The target is a PhnB-like domain-containing protein from Floricoccus, possibly one domain of it: MAILNPYISYESAKDALDYYENVFSAKNVFRLPLTEGQAKEYNISDKKLDDTTMHGGFTVLGAQVYVSDNLFGAENNGPSNITLNIEIDNNNADEISAADRFYMLVRDSGQVTVTMPFQEQFWGGKMGAFTDKYGMKWTLHLAPQNPLRAAVEEG

The starting design is an 84-residue minibinder: DDDDDDDRKVLDVFTWEDEDGNYVAIFRLYRVDDDGPELLVAQEFVFPGVTEEGFEEALAMILAQARFAYRRLTIRRVDPSELQ

A model of the two together, with the target as the first chain:
Amino acid sequence: MAILNPYISYESAKDALDYYENVFSAKNVFRLPLTEGQAKEYNISDKKLDDTTMHGGFTVLGAQVYVSDNLFGAENNGPSNITLNIEIDNNNADEISAADRFYMLVRDSGQVTVTMPFQEQFWGGKMGAFTDKYGMKWTLHLAPQNPLRAAVEEG
Amino acid sequence: DDDDDDDRKVLDVFTWEDEDGNYVAIFRLYRVDDDGPELLVAQEFVFPGVTEEGFEEALAMILAQARFAYRRLTIRRVDPSELQ
């Protein structure tokens, strides 16, 4: 069964991973720097090997994100039209508690722009939104446990 | 197929900027039938420290979720002077 994960390039994925670890309390943080062999193979001669990331990743509330440096692009346009939604199981108290603590940590860090406070919604769920310092948009979402007679129309 | 005249929902949205520069939204959700509207829930959201563009983006996300949650939803942006 296939899994879809965000794969995001940064000017410095090393710096981005430090940010997510410190600000988001990201877990399972790993980074594979550019090796001398790869630098020769790709004709990369003006980069400090230890500062260049070929592949890396982190998790937030169990959601996996992969990262790398933007080694082959002249310009980074950023992810203005993509939002990373973390879906929380509203029937799992541990997940709800973890999401609440995560939001408070991120909000209180002062290192994101909160665009929607994470709070209960009139349809019975919970939702919040914020933008990180790289312009990546994030949402936290809990579907209602017992939705108010809602119906989803086909199409 | 459930295309009968089932319960229809109306969502009134009242928005303004308060004295401190915060954006505020009040949502009132009604069920509408032959006996007229019945208020199901009302909620106030305060959006501190956001720009007008940021507020409209957040509002759009809320309204999209409401449209997903309710099959027969009419959304009305209502002048806040009409709050009751």

The site spans target strands and loops, with hydrophobic M116, F122, W123 and M127 alongside polar Q119, Q121, K137 and H141. The binder initially sets its three strands against F122, while its helix 2 runs over M116, W123 and H141. Residues numbered above 84 always belong to the target, and all others to the binder. All structures and binding effects described here are computed, and however plausible, none has been measured.

## Variant 1: strands 1 and 3

K9Y+L40V+F45Q is predicted to boost binding greatly and becomes the running best. Where F45 merely lay against target Q119 and Q121, Q45 still touches Q119 and hydrogen-bonds to Q121, while binder F47 reaches M116. An amide plausibly suits this polar patch better than a phenyl ring. Positions 9 and 40 make no steady contact, although their contribution cannot be excluded.

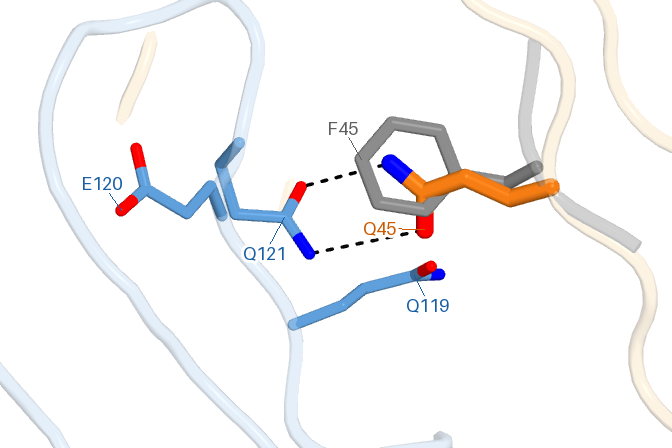
F45Q beside target Q119, E120 and Q121, with the old side chain gray, the new one orange and target residues blue. Dashes in these pictures mark polar contacts in a single prediction; the text goes by what most predictions agree on, which may be fewer bonds.

## Variant 2: two loop aromatics

F47W+Y70R ranks far lower than the running best. W47 adds contact with target P117, but R70 turns to L148 and R149, giving up the tyrosine's contact with W123 and its hydrogen bond to the F122 backbone. The binder shifts and loses the E57–K137 salt bridge, so the added contacts apparently compensate poorly.

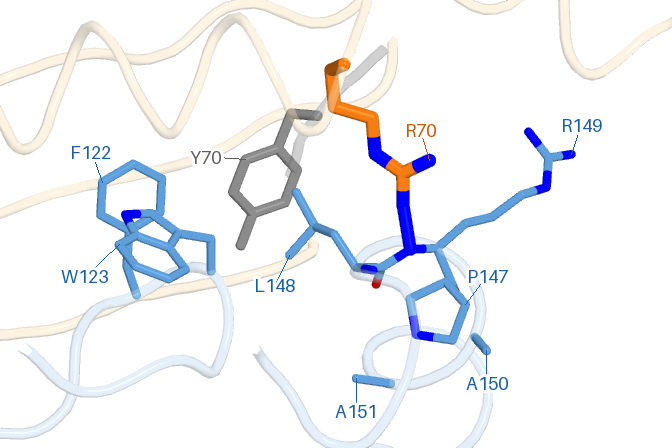
Y70R with target F122, W123, L148 and R149.

## Variant 3: positions 45, 57 and 66

With Q45N+E57D+A66F, computed binding goes down sharply. N45 and D57 keep their functional groups but are a carbon shorter, and they lose the hydrogen bond to target Q121 and the salt bridge to K137, respectively. F66 touches F122, possibly crowding out binder L11, F27 and V41, which all leave that ring.

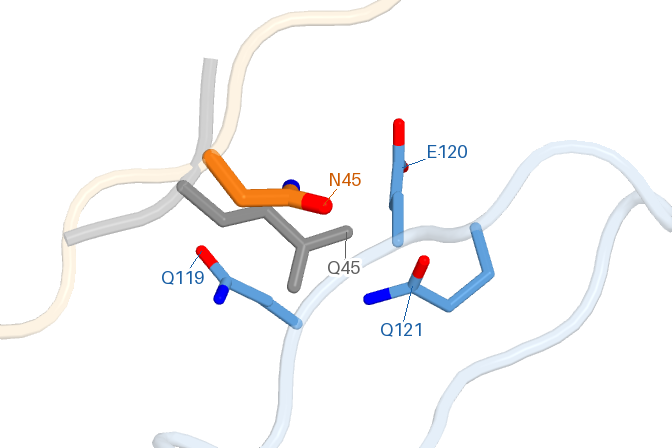
Q45N beside target Q119, E120 and Q121.

## Variant 4: around target F122

F27I+Q43R+I62R is far inferior by the score and yields no reliable pose. F27 and I62 had rested on target F122, and Q43 had hydrogen-bonded to its backbone. Two long, charged side chains are probably hard to accommodate around this hydrophobic ring.

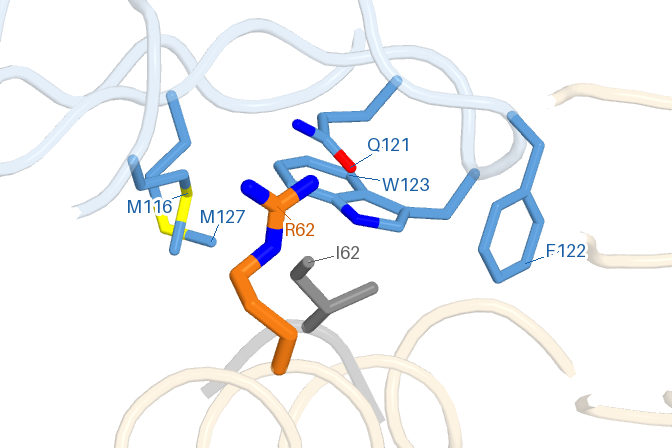
I62R, laid onto the earlier pose, with target M116, F122 and W123.

## Variant 5: loop and helix 2

Predicted affinity decreases with F47Y+E57P+F68S. Y47 keeps target M116 and adds P117, and position 68 makes no steady contact either way. Proline at 57 removes the salt bridge to K137 and may distort helix 2, which could explain why binder Q65 loses hold of H141.

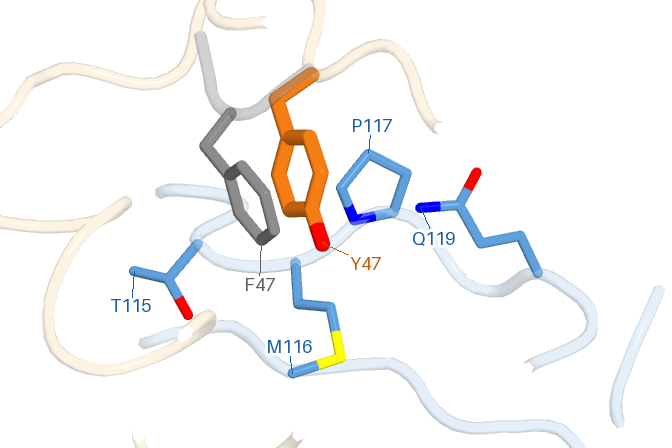
F47Y beside target M116, P117 and Q119.

## Variant 6: positions 47, 57 and 65

F47L+E57M+Q65H ranks much lower. L47 still meets target M116, and H65 reproduces the glutamine's contacts, including the hydrogen bond to H141. The clearest changes are that uncharged M57 only grazes K137 and binder A58 leaves M116, which suggests that the acid matters.

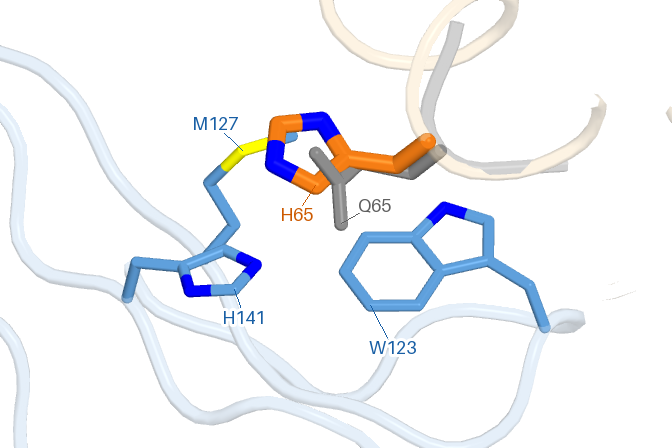
Q65H with target W123, M127 and H141.

## Variant 7: helix 1 and a loop

D5A+P48L is predicted to diminish binding substantially. Position 5 has no steady contact before or after, and L48 loses the proline's faint touch on target V114 and P117. Binder Y70 also loses its hydrogen bond to the F122 backbone, but these small changes hardly explain so large a drop.

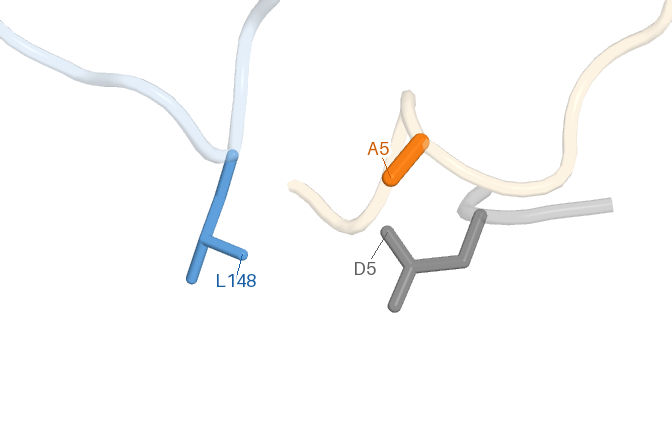
D5A and target L148, with the old binder laid onto the new pose.

## Variant 8: redistributing bulk

Computed binding falls steeply for V41Y+A58F+I62T. Y41 adds target Q121, and F58 spreads from M116 onto T115 and A129, while the smaller T62 lets go of M116. The binder shifts and the E57–K137 salt bridge breaks, as though the new rings prop it out of position.

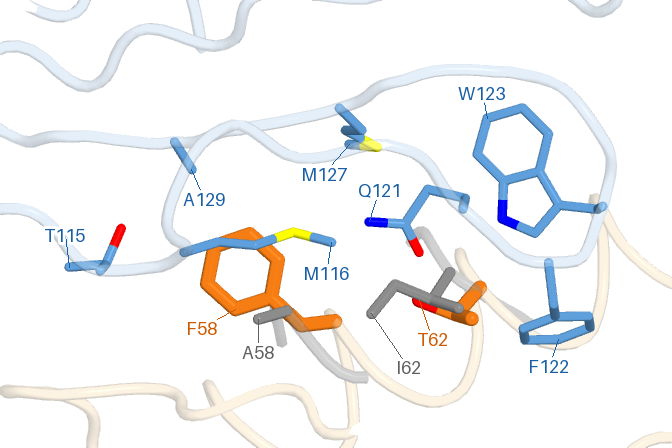
I62T and A58F with target T115, M116, F122 and A129.

## Variant 9: near the aromatic pair

L11R+Q65P+Y70K ranks far below the running best, and no dependable pose emerges. Charges replace residues that lay on target F122 and W123. Proline at 65 removes the side chain that bonded to H141 and probably disturbs the helix as well.

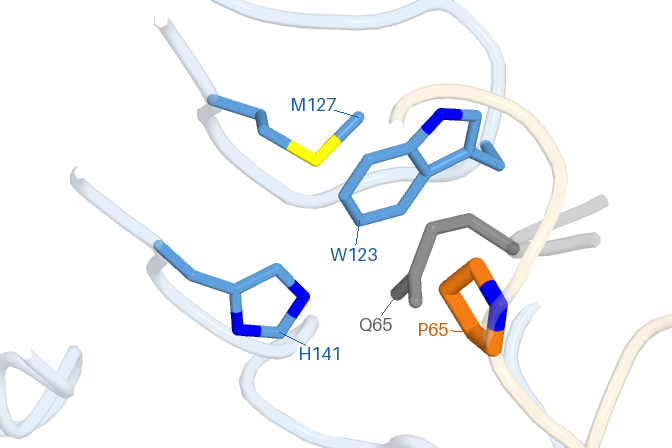
Q65P, laid onto the earlier pose, with target W123, M127 and H141.

## Variant 10: leucine and isoleucine

D5N+L11I+I62L is markedly inferior by the score. N5 stays clear of the target, I11 adds W123, and L62 trades F122 for Q121 and W123. Binder Q65 loses W123, while A66 and Y70 lose their links to F122. These isomer swaps preserve hydrophobicity, so side-chain shape seems to matter here.

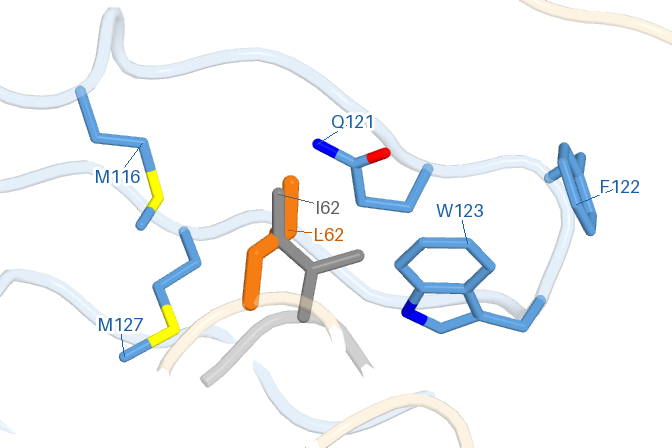
I62L with target M116, Q121, F122 and W123.

## Variant 11: positions 27, 57 and 65

Predicted affinity decreases greatly with F27M+E57R+Q65T, and the binder's placement becomes uncertain. M27 removes an aromatic partner of target F122, R57 would face the like charge of K137, and T65 is probably too short to reach H141. Any of these could contribute.

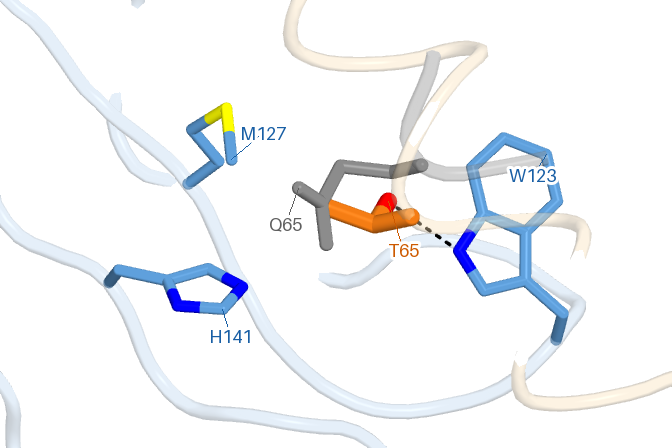
Q65T with target W123, M127 and H141.

## Variant 12: an amide and two rings

Q43N+V50F+I62F ranks far lower, again without a trustworthy pose. N43 shortens the side chain that bonded to the target backbone at E120 and F122. The phenylalanines may overfill the spaces where V50 met T115 and I62 met M116 and F122.

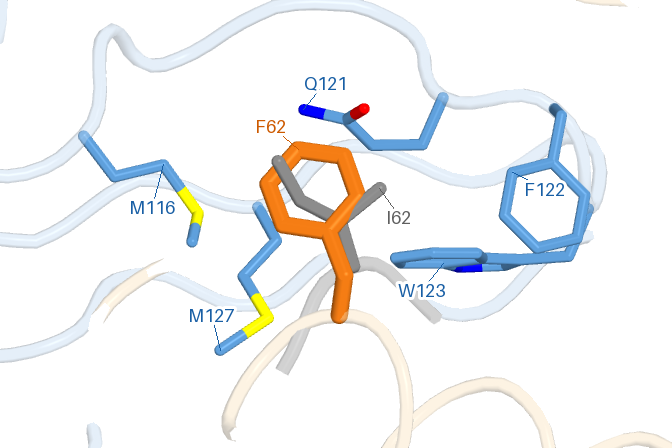
I62F with target M116, F122, W123 and M127.

## Variant 13: positions 11, 68 and 71

Computed binding goes up with L11V+F68R+R71P, which becomes the running best. V11 keeps target F122, R68 only brushes H141, and P71 makes no steady contact. Binder L29 now joins F122, F47 reaches P117, and the I62 backbone hydrogen-bonds to W123, although Y70 loses its bond to F122. The smaller valine may let its neighbours settle around the ring, but its effect is not isolated.

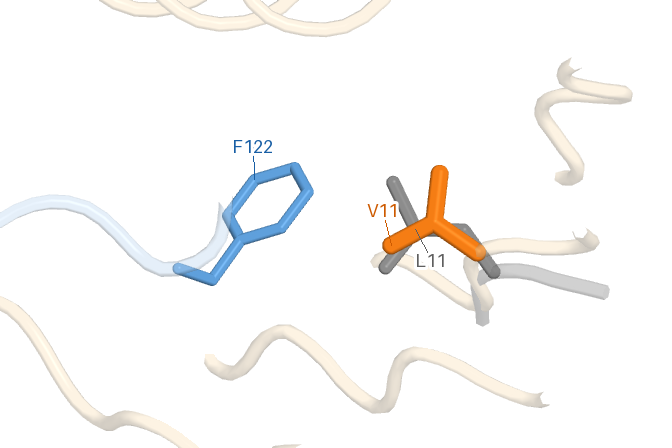
L11V beside target F122.

## Variant 14: positions 27, 50 and 62

F27W+V50I+I62T is inferior by the score to the new running best. W27 and I50 keep target F122 and T115, respectively, but T62 loses M116, M127 and the backbone bond to W123. Binder Q45 also disengages from Q119 and Q121. Threonine is probably too small and polar to fill the isoleucine's hydrophobic seat.

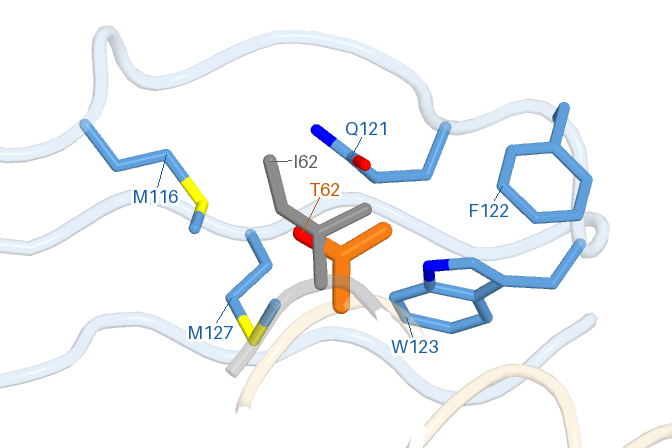
I62T with target M116, F122, W123 and M127.

## Variant 15: larger side chains

V11I+A58Y+I62F is predicted to diminish binding severely. I11 stays on target F122 and Y58 gains a hydrogen bond to T115, but F62 abandons M116 and M127. The binder shifts, and its L29 and Q45 lose F122 and Q119, respectively. As in variant 8, a ring at 58 accompanies displacement, suggesting limited room.

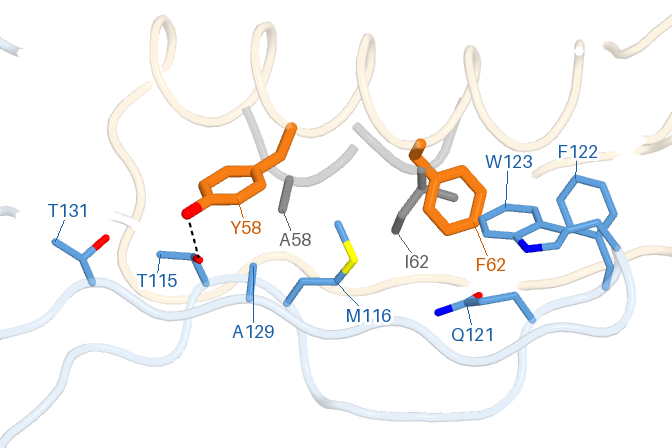
I62F and A58Y with target T115, M116, F122 and W123.

## Variant 16: positions 29, 43 and 66

L29R+Q43L+A66V ranks much lower, with no convincing pose. All three original residues touched target F122. R29 brings a charge to that ring, L43 cannot form side-chain hydrogen bonds, and branched V66 may crowd F122 and W123.

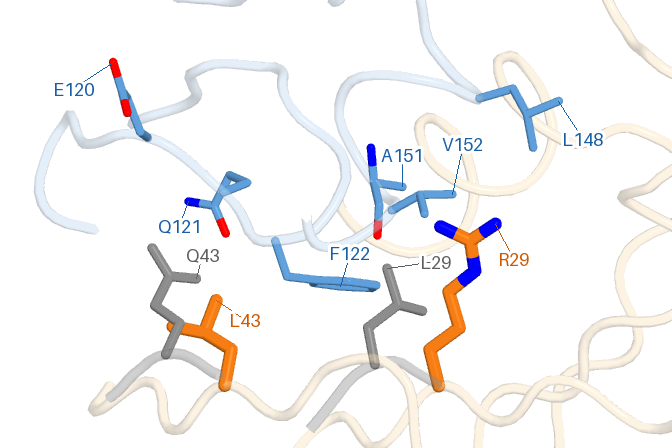
Q43L and L29R with target E120, Q121, F122 and L148.

## Variant 17: smaller side chains

Predicted affinity increases with Q43T+A66G, which is carried forward as the running best. T43 keeps target F122 but gives up the glutamine's hydrogen bonds, and G66 scarcely meets F122 or W123. Binder L73 reaches F122, the E44 backbone bonds to Q119, and Q45 switches a hydrogen bond from Q119 to the P117 backbone. Less bulk may allow closer seating, and the Q43 bonds appear dispensable in this combination.

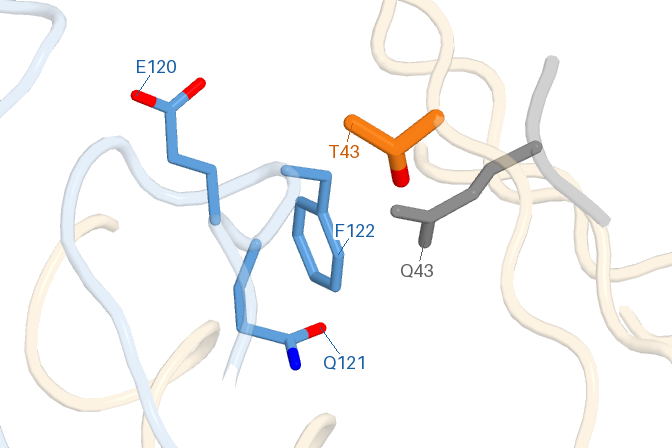
Q43T beside target E120, Q121 and F122.

## Variant 18: positions 41, 60 and 70

V41A+A60G+Y70L leaves computed binding essentially unchanged, so the running best stays. A41 retains only a light touch on target F122, position 60 makes no steady contact, and L70 leaves W123 to graze L148. The V41 and Y70 contacts thus seem to add little here, unless opposing effects cancel.

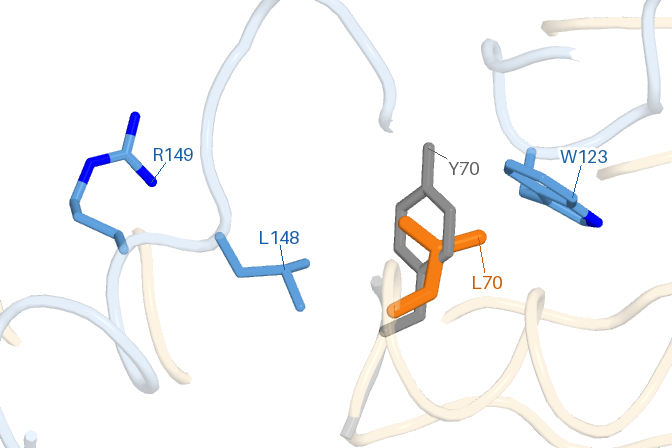
Y70L with target W123, L148 and R149.

## The final design

The best design overall is variant 17, which ranks far higher than the start and has a confidently predicted interface. It carries K9Y+L11V+L40V+Q43T+F45Q+A66G+F68R+R71P.

Its sequence is: DDDDDDDRYVVDVFTWEDEDGNYVAIFRLYRVDDDGPELVVATEQVFPGVTEEGFEEALAMILAQGRRAYPRLTIRRVDPSELQ

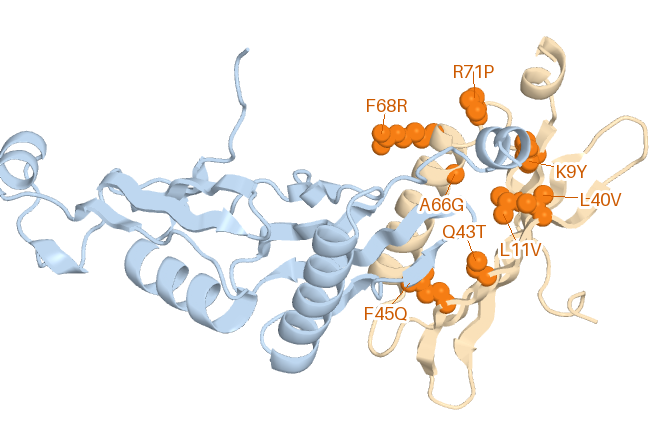
The final complex, with the target pale blue, the binder pale orange and side chains that differ from the start as orange spheres.

## What the target wants

The predictions favor a close-fitting, largely hydrophobic pocket around target F122, lined by binder V11, F27, L29, V41, T43, I62, L63 and L73, with small side chains at 11 and 43 and minimal bulk at 66. Target M116 is covered by binder F47, A58, M61 and I62, with V50 on neighbouring T115. Isoleucine appears to suit position 62, since every variant replacing it ranks lower.

Around this core, the predictions favor polar side chains with enough reach: glutamine at 45 for target Q121, glutamate at 57 for K137, and glutamine at 65 to lie on W123 and M127 and bond to H141. They disfavor charges around F122, rings at 58, 62 or 66, prolines within helix 2, and shortening or removing the acid at 57. Because every variant combines mutations, these preferences remain inferences, but together they suggest that a well-seated binder counts for more than added contacts.